# Substitutions in an antibody Fv against Cas2

The target was the CRISPR-associated endoribonuclease Cas2 from Spirochaetales. Its site comprised two helical stretches rich in lysine and arginine, together with adjoining loops bearing acidic residues.

Target sequence: MSHWLLIYDISDTKRLRKVAKIANAYGNRVQRSVFEISCSRETIEMIRKRIGLIIEDPDSVAYIPLCQFDYSGIMRFGKSLFDSDYDIDEKHLFL

Starting Fv: VH: QVQLQQSGPELVRPGVSVKISCKGSGYTRTRSNLHWVKQSHAESLEWIGVISPRTGISNYNQKFKDKATMTVDISSSTAYLELARLTSEDSAIYYCARLSRRHGAFQYWGQGTLVTVSS VL: DIVMTQTPKFLLVSAGDKVTITCKASQSEDDDRTWYQQKPGQSPKLLIYYKKKRLTGVPDRFTGSGYGTDFTFTISTVQAEDLAVYFCQQDDDDGYTFGGGTKVEIK

Folding the sequences together gives this model.
């Protein structure tokens, strides 16, 4: 079992929705474009491959590994985004 | 700006393989994902798959997983589609295509490569 | 598997007529439809993305609309240069599905 912080900045609405859908299927959203993922190494490589076939040059994605000590030490404050049907694409489009 | 140039027509016998090419130019030629699309007749388009030129990672439409092999040569900015054990059902025009970075639709298409499988 | 049903398959019209093409998907709740034009001997050309947005340079006689699984592409006043096959397309989870095409011919 490994722990990851998936962060991304996707410039196109359609690509953003596709990436968010993958991330949400395997992890918990903690910010608009940040997910916590706990999974096997095989699963994180599959996620990386799927997202890699969606993103294009202006986009960025990072997979930050968290050891168990740092993962257990995460301090959380404020509203949790993983409990909502938050659609970050639609909110960005109206700003 | 973005141009996709494909190899010329192929006339082949059943049972052999064919390898067709797609060469990109411009900024996206070495970084953008490349898609392949089959057109069996004027009113039939089928997505074959996508390949990343950076990593060589690919994903195939399940229908084509045992028929098609996509590869890239990053040094020449050229992608390849190999079709194995050809039959008359493989006779088609094959396109390479790229999505627009701005809206994710297939804006850039190669000119197409006609593959004809004769008896 | 997603099935895309595009109707009609063929239209013979006069210049100035309105052309309406319908694209129905087997799965609901996708607001994205893409429309392509393929003139004889040419590669497909993108016309409309995100259901109704025209690519720069596409005449405003071409429009898209729809809801749920049913989407419509319209040429308000068809011109002789619009002779082509028209395709709808939907994004799948890990791929793409095209409609069966509509051939438009001008009398």
């Amino acid at each position: 079992m490994s722990h990851w912080l998936l962060i991304y900045d996707i410039s196109d609405t359609k690509r953003l929705r596709k990436v968010a859908k993958i991330a949400n299927a395997y992890g918990n959203r903690v910010q608009r474009s940040v997910f916590e993922i706990s999974c096997s190494r095989e699963t994180i490589e599959m996620i990386r491959k799927r997202i890699g076939l969606i993103i294009e040059d202006p986009d960025s994605v990072a997979y930050i590994p968290l050891c168990q000590f740092d993962y257990s030490g995460i301090m959380r404050f404020g509203k949790s985004l993983f409990d909502s049907d938050y659609d970050i694409d639609e909110k960005h489009l109206f700003l | 700006q973005v141009q996709l140039q494909q190899s010329g027509p192929e006339l082949v016998r059943p049972g052999v393989s064919v390898k067709i090419s797609c060469k990109g130019s411009g900024y996206t030629r070495t970084r953008s994902n490349l898609h392949w699309v089959k057109q069996s007749h004027a009113e039939s388009l089928e997505w074959i798959g996508v390949i990343s030129p950076r990593t060589g990672i690919s994903n195939y439409n399940q229908k084509f997983k045992d028929k098609a092999t996509m590869t890239v040569d990053i040094s020449s900015s050229t992608a390849y589609l190999e079709l194995a054990r050809l039959t008359s059902e493989d006779s088609a025009i094959y396109y390479c295509a790229r999505l627009s970075r701005r809206h994710g639709a297939f804006q850039y298409w190669g000119q197409g490569t006609l593959v004809t499988v004769s008896s | 598997d997603i099935v895309m049903t595009q109707t009609p398959k063929f239209l013979l019209v006069s210049a100035g007529d309105k052309v309406t093409i319908t694209c129905k998907a087997s799965q609901s709740e996708d607001d994205d439809r893409t429309w392509y034009q393929q003139k004889p001997g040419q590669s497909p050309k993108l016309l409309i993305y995100y259901k109704k947005k025209r690519l720069t340079g596409v005449p405003d006689r071409f429009t898209g609309s729809g809801y749920g699984t049913d989407f419509t592409f319209t040429i308000s006043t068809v011109q002789a240069e619009d002779l082509a096959v028209y395709f709808c397309q939907q994004d799948d989870d890990d791929g793409y599905t095209f409609g069966g095409g509509t051939k438009v011919e001008i009398k």

All structures and outcomes here were computed, and none came from an assay. Numbering is sequential along each chain. Binder residues are marked heavy or light, and unmarked residues belong to Cas2.

## 1. Heavy Ile57Tyr + heavy Arg101Phe

When this pair was introduced into the starting Fv, predicted binding improved. Heavy Phe101 kept the backbone hydrogen bond to Arg15 and extended its packing from Pro58 to Glu56 and Asp57, suggesting that a flat ring suited this loop. Heavy Tyr57 lay against Lys49 but left Leu53, while heavy Asn33 gained Glu56. Neither substitution could be credited alone, and the design became the incumbent.

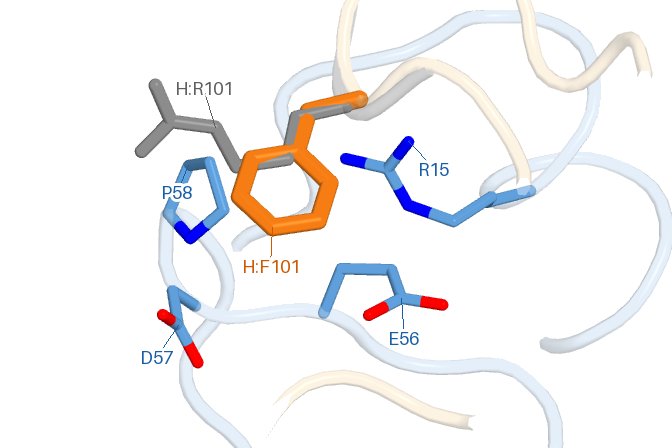
Heavy Arg101Phe, old side chain gray and new orange, with target Arg15, Glu56, Asp57 and Pro58 in blue. Throughout, dashed lines are the polar contacts of just the one model drawn; the text follows the consensus of the predictions, so the two can differ.

## 2. Light Asp32Glu

Once light Asp32Glu was in place, the Fv was predicted to bind about as before. The aspartate had grazed Lys14, whereas the longer glutamate formed a salt bridge with Lys91. This brought no clear benefit, and the incumbent stayed.

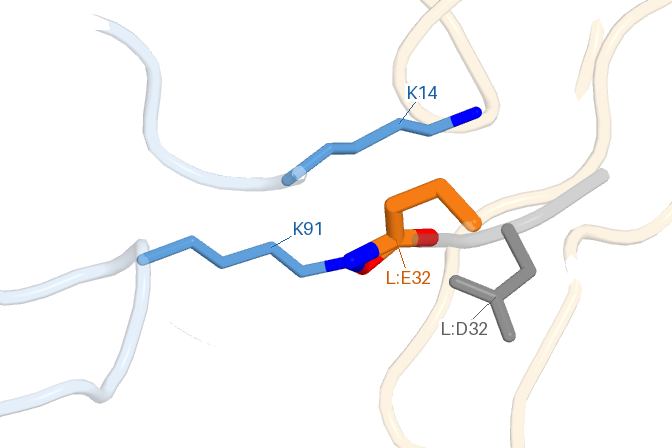
Light Asp32Glu with target Lys14 and Lys91.

## 3. Light Asp32Lys

Edited by light Asp32Lys, the Fv was expected to bind less strongly. The new lysine packed against Lys14, increasing contact but pairing positive charges. Repulsion plausibly explained why it fared worse than either acid, and it was dropped.

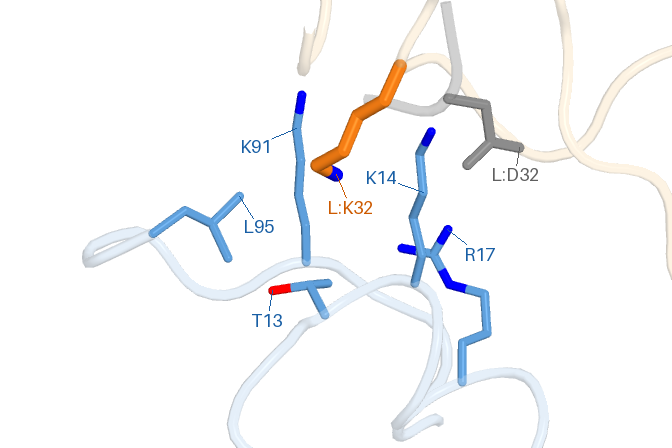
Light Asp32Lys with target Lys14, Arg17 and Lys91, the old binder overlaid on the new pose.

## 4. Heavy Asn33Tyr + light Tyr96Gln

Due to this pair, the modelled interaction was severely undermined. Heavy Asn33 had hydrogen-bonded to Glu56 and the backbone of Leu53 and Ile55, and light Tyr96 to Lys18. The discarded variant could not be placed reliably, so crowding by the new ring and insufficient reach of the glutamine remained conjectures.

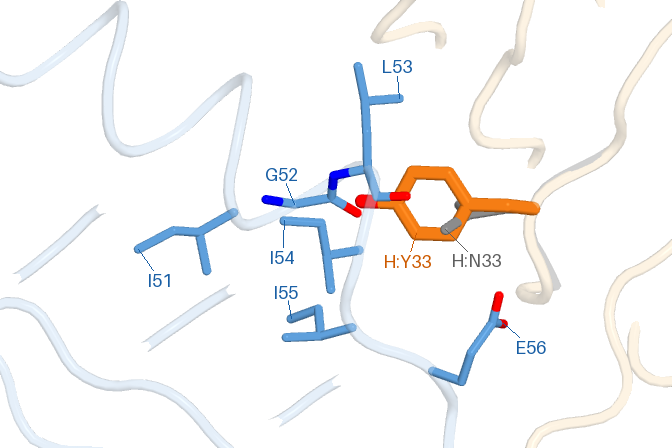
Heavy Asn33Tyr overlaid on the earlier design's pose, with target Ile51 through Glu56.

## 5. Heavy Asn59Gln + light Thr34Asp

With these substitutions made, the incumbent was roughly matched in predicted binding. Light Asp34 turned a marginal contact with Lys14 into a salt bridge, while heavy Gln59 only brushed Leu53, as its predecessor had. The cost of stripping water from the charges may have offset their attraction. Neither change was kept.

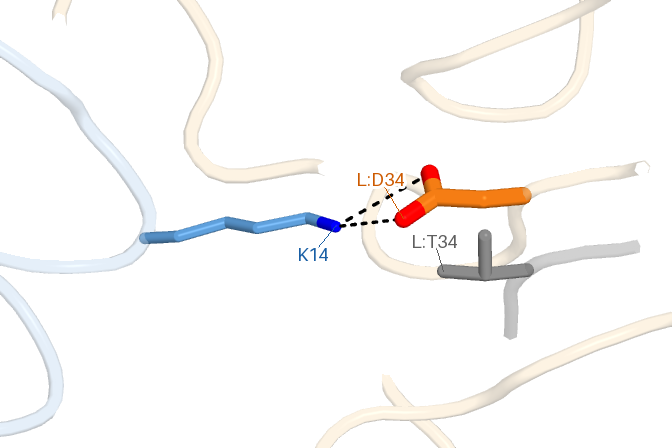
Light Thr34Asp with target Lys14.

## 6. Heavy Ser58Pro + light Asp93Trp

Computed binding after these substitutions was weaker. Light Trp93 rested on Lys21 without the former salt bridge, and proline, which lacks an amide hydrogen, lost the backbone hydrogen bond from heavy Ser58 to Lys49. Light Asp94 also released Arg50. Added packing apparently did not repay the polar losses, and the incumbent stood.

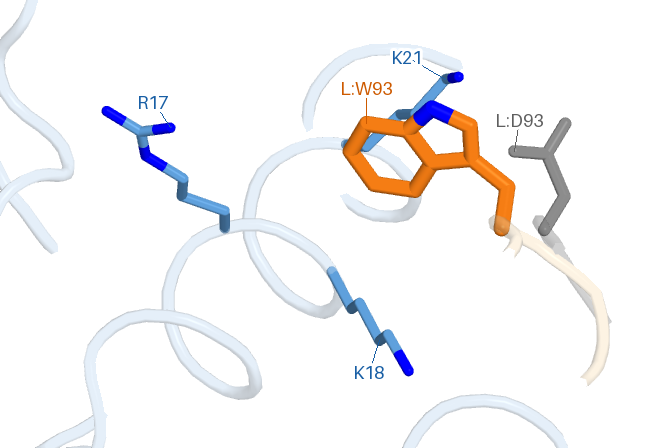
Light Asp93Trp with target Arg17, Lys18 and Lys21.

## 7. Heavy Arg29Leu + heavy Ser52Tyr

When these substitutions entered the incumbent, predicted binding weakened. Heavy Leu29 lost the arginine's faint contact with Asp57, and heavy Tyr52, despite its bulk, skimmed Gly52 and Leu53 just as serine had. Contacts elsewhere were both gained and lost, leaving the cause unclear. The pair was set aside.

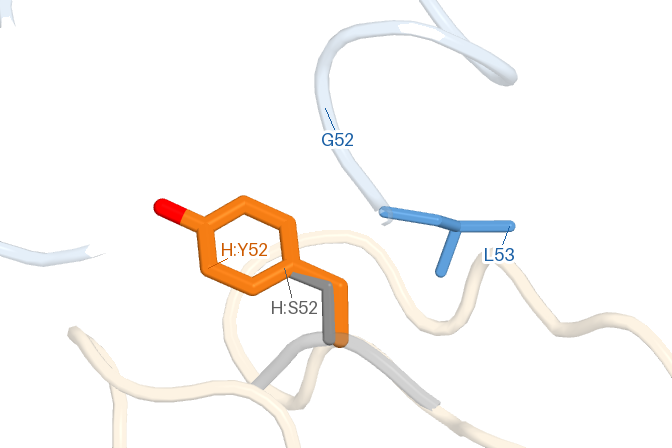
Heavy Ser52Tyr with target Gly52 and Leu53.

## 8. Heavy Arg102Leu + light Asp91Tyr

Once it carried this pair, the Fv was predicted to bind far more loosely. Light Asp91 had formed salt bridges with Lys14 and Lys18, whereas heavy Arg102 had scarcely reached Asp12. Losing the acid seemed the likelier cause, but that change was not isolated and no dependable pose emerged. The incumbent remained.

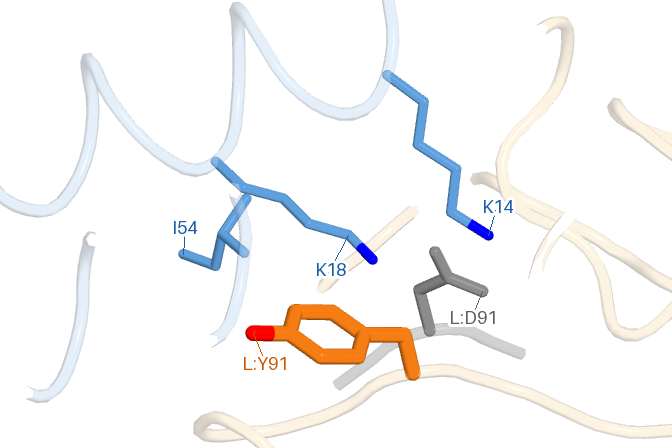
Light Asp91Tyr with target Lys14, Lys18 and Ile54.

## 9. Heavy Arg31Asp + heavy Ser52Asn

Edited at these positions, the Fv was expected to bind more strongly. Heavy Asn52 hydrogen-bonded to the Gly52 backbone, which serine had only grazed. Heavy Asn33 also bonded there, giving up Glu56, while light Glu29 packed against Arg17 and light Asp32 paired with Lys14.

Heavy Asp31 replaced a disengaged arginine but sat near the like-charged Asp57. The new contacts may have outweighed that repulsion, and both substitutions passed into the new incumbent.

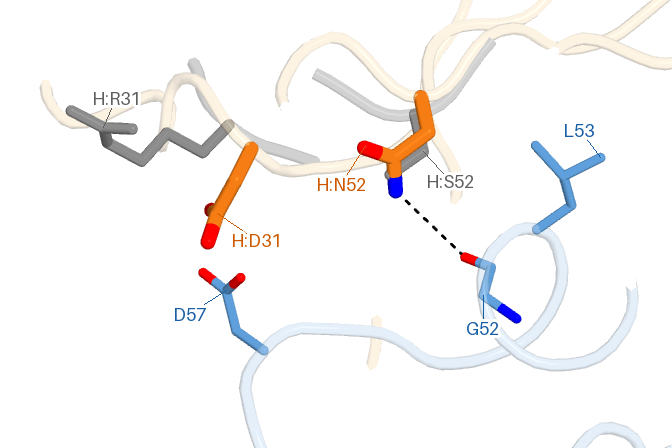
Heavy Arg31Asp + heavy Ser52Asn with target Gly52, Leu53 and Asp57.

## 10. Heavy His103Asn

Due to heavy His103Asn, the predicted interaction was undermined. Both side chains made only glancing contact near Asp12, but light Glu29 and light Asp31 lost Arg17, and light Tyr50 lost its hydrogen bond to the Thr13 backbone. The histidine, which was retained, may have helped position the light chain.

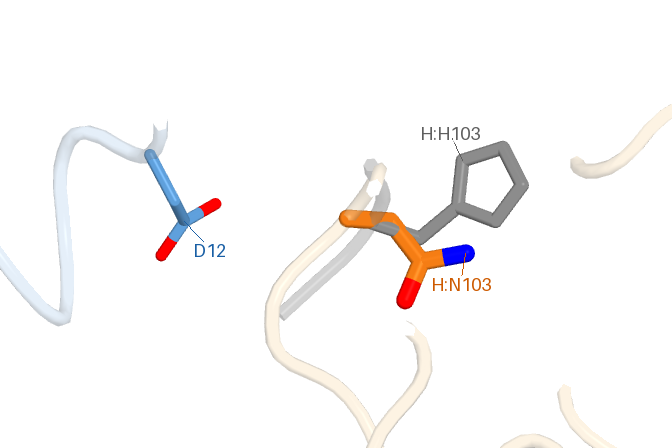
Heavy His103Asn with target Asp12.

## 11. Heavy Arg29Lys + heavy His103Asn

With this pair tried, the incumbent remained the better predicted binder. Heavy Lys29 preserved the salt bridge that the arginine by then made with Asp57. The light chain again lost its Arg17 contacts, along with the bridge from light Asp32 to Lys14. Given design 10, heavy Asn103 was the likelier liability.

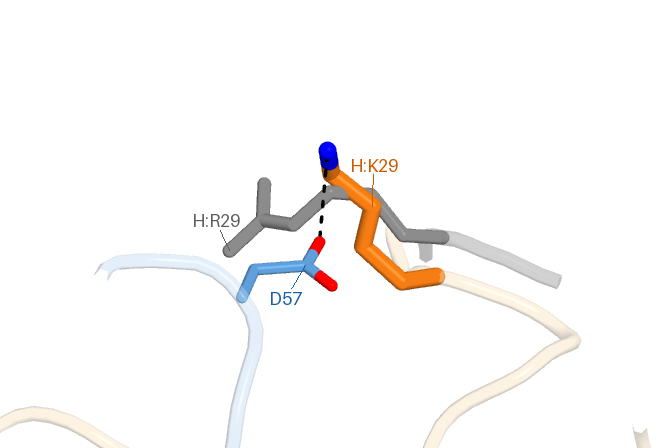
Heavy Arg29Lys with target Asp57.

## 12. Heavy Thr55Asp

Predicted binding after heavy Thr55Asp was stronger. Threonine had made no lasting contact, whereas aspartate formed a salt bridge with Arg48. Engaging this positive charge apparently outweighed losing the bridge between light Asp94 and Arg50. The design became the incumbent.

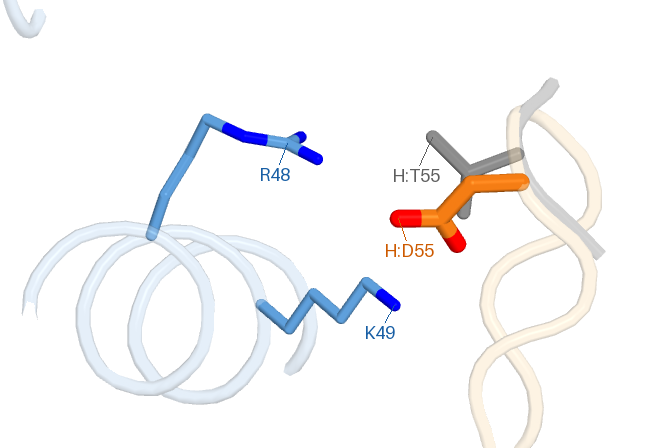
Heavy Thr55Asp with target Arg48 and Lys49.

## 13. Heavy Tyr57Ser + heavy Gly104Phe

When this pair was introduced, modelled binding weakened. In the incumbent, heavy Tyr57 covered both Lys49 and Leu53, but serine reached only Lys49. Heavy Phe104 exchanged glycine's backbone hydrogen bond to Lys14 for packing against Lys14, Arg15 and Lys18. Its bulk may have displaced the light chain, which lost contacts with Arg17 and Thr13. Both changes were dropped.

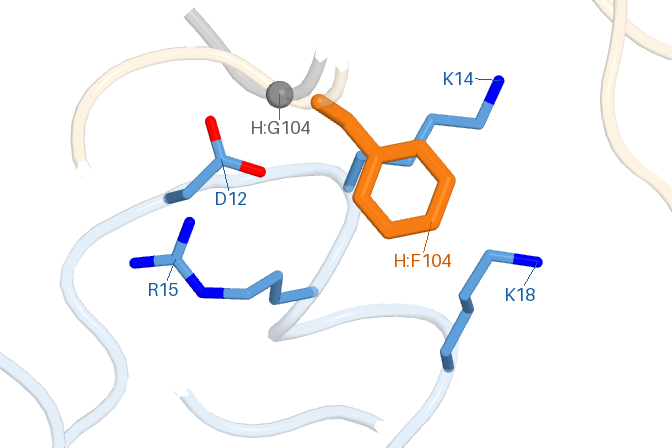
Heavy Gly104Phe with target Asp12, Lys14, Arg15 and Lys18.

## 14. Heavy Asp55Ser + light Asp93Thr

Once these substitutions were in place, the Fv was predicted to bind more loosely. Heavy Ser55 lost Arg48, and light Thr93 replaced the Lys21 salt bridge with a hydrogen bond and packing against Lys21 and Ile22. Although light Asp94 regained Arg50, neutral hydroxyls seemed poor replacements for this pair of acids, and the incumbent stayed.

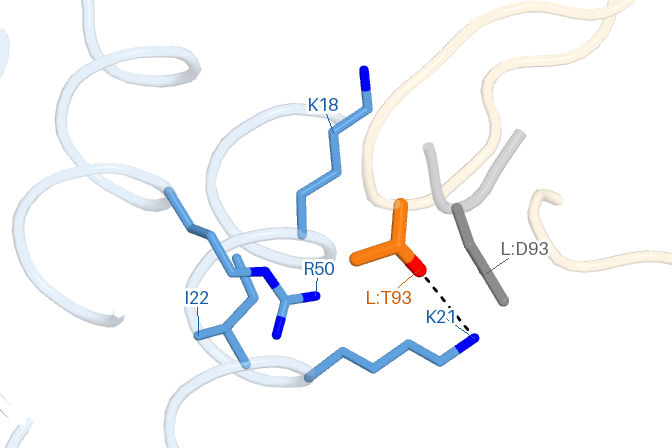
Light Asp93Thr with target Lys18, Lys21, Ile22 and Arg50.

## 15. Heavy Asn59Trp + light Asp92Glu

Edited this way, the Fv was expected to bind less strongly. Heavy Trp59 lay against Arg50 and Leu53, where asparagine had merely brushed Leu53, and light position 92 stayed marginal to Lys18. Light Asp31 and light Asp32 lost their salt bridges, perhaps because the large ring shifted the Fv. The pair was not kept.

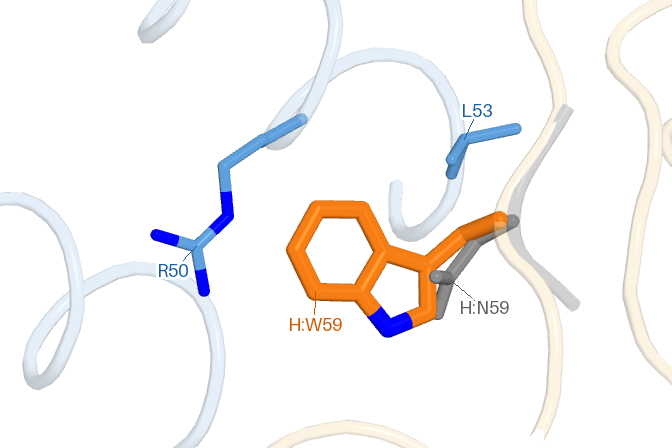
Heavy Asn59Trp with target Arg50 and Leu53.

## 16. Heavy Tyr57Arg + light Asp32Gln

Due to these substitutions, the computed interaction was greatly undermined. Heavy Arg57 found a salt bridge with Glu45 but left Leu53, and light Gln32 gave up the bridge to Lys14. Despite some gains elsewhere, the bridges to Arg48 and Arg17 also disappeared. Both changes made the Fv more positive, probably a poor match for this basic surface, and both were discarded.

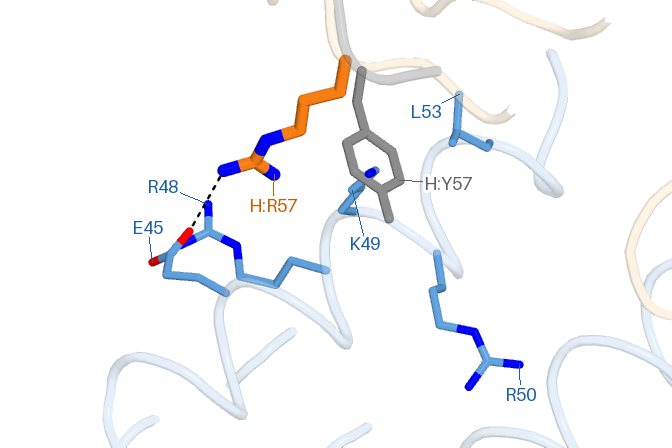
Heavy Tyr57Arg with target Glu45, Arg48, Lys49 and Leu53.

## 17. Heavy Tyr57Ala

With heavy Tyr57Ala tried, the incumbent remained the better predicted binder. Alanine kept contact with Lys49 but lost Leu53, and a restored bridge from light Asp94 to Arg50 did not compensate. This single substitution suggested that the ring's coverage of the helix mattered, consistent with the serine and arginine designs.

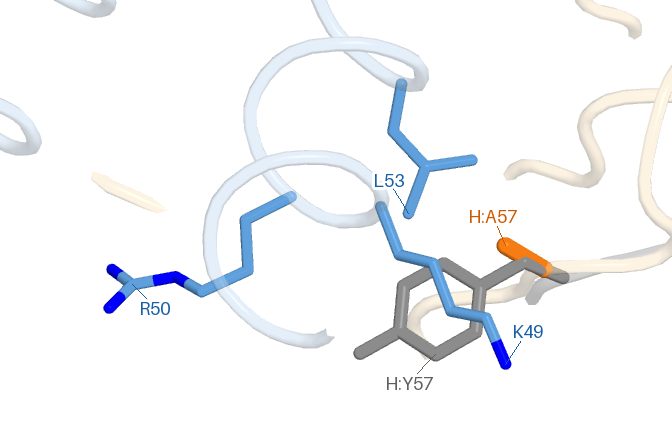
Heavy Tyr57Ala with target Lys49, Arg50 and Leu53.

## The resulting Fv and what the predictions favored

Design 12 was the best overall, with predicted binding far better than the start. It carried heavy Arg31Asp + heavy Ser52Asn + heavy Thr55Asp + heavy Ile57Tyr + heavy Arg101Phe.

Final Fv: VH: QVQLQQSGPELVRPGVSVKISCKGSGYTRTDSNLHWVKQSHAESLEWIGVINPRDGYSNYNQKFKDKATMTVDISSSTAYLELARLTSEDSAIYYCARLSFRHGAFQYWGQGTLVTVSS VL: DIVMTQTPKFLLVSAGDKVTITCKASQSEDDDRTWYQQKPGQSPKLLIYYKKKRLTGVPDRFTGSGYGTDFTFTISTVQAEDLAVYFCQQDDDDGYTFGGGTKVEIK

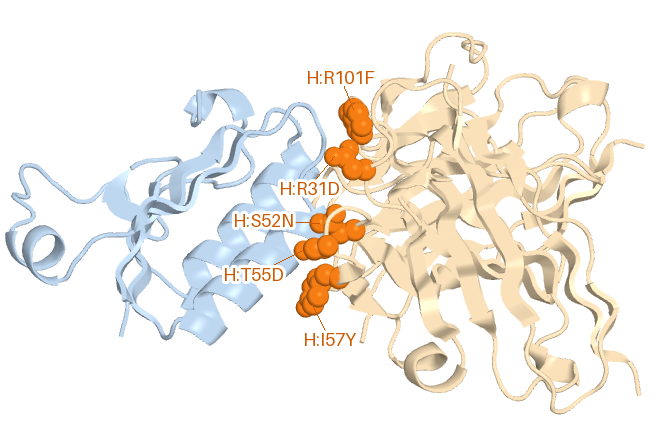
The final complex, with Cas2 pale blue, the Fv pale orange and side chains differing from the start as orange spheres.

The predictions favored acids facing the basic helices: light Asp91 at Lys14 and Lys18, light Asp32 at Lys14, light Asp31 at Arg17, light Asp93 at Lys21 and heavy Asp55 at Arg48. Compact amides at heavy 33 and 52 appeared to suit the backbone around Gly52. Aromatic rings were favored at heavy 57, over Lys49 and Leu53, and at heavy 101, over Glu56 to Pro58, while light Tyr50 and light Tyr96 supplied hydrogen bonds. Single substitutions supported the choices at light 32 and heavy 55, 57 and 103, whereas the rest relied on paired changes or contacts alone.

The predictions disfavored adding positive charge near the basic helices, neutralizing paired acids and replacing heavy His103 with asparagine. Designs with large rings at heavy 33, 52, 59 or 104 also fared worse, though each carried a second change. An extra contact was often not enough, particularly when the light chain lost its hold on Lys14 or Arg17.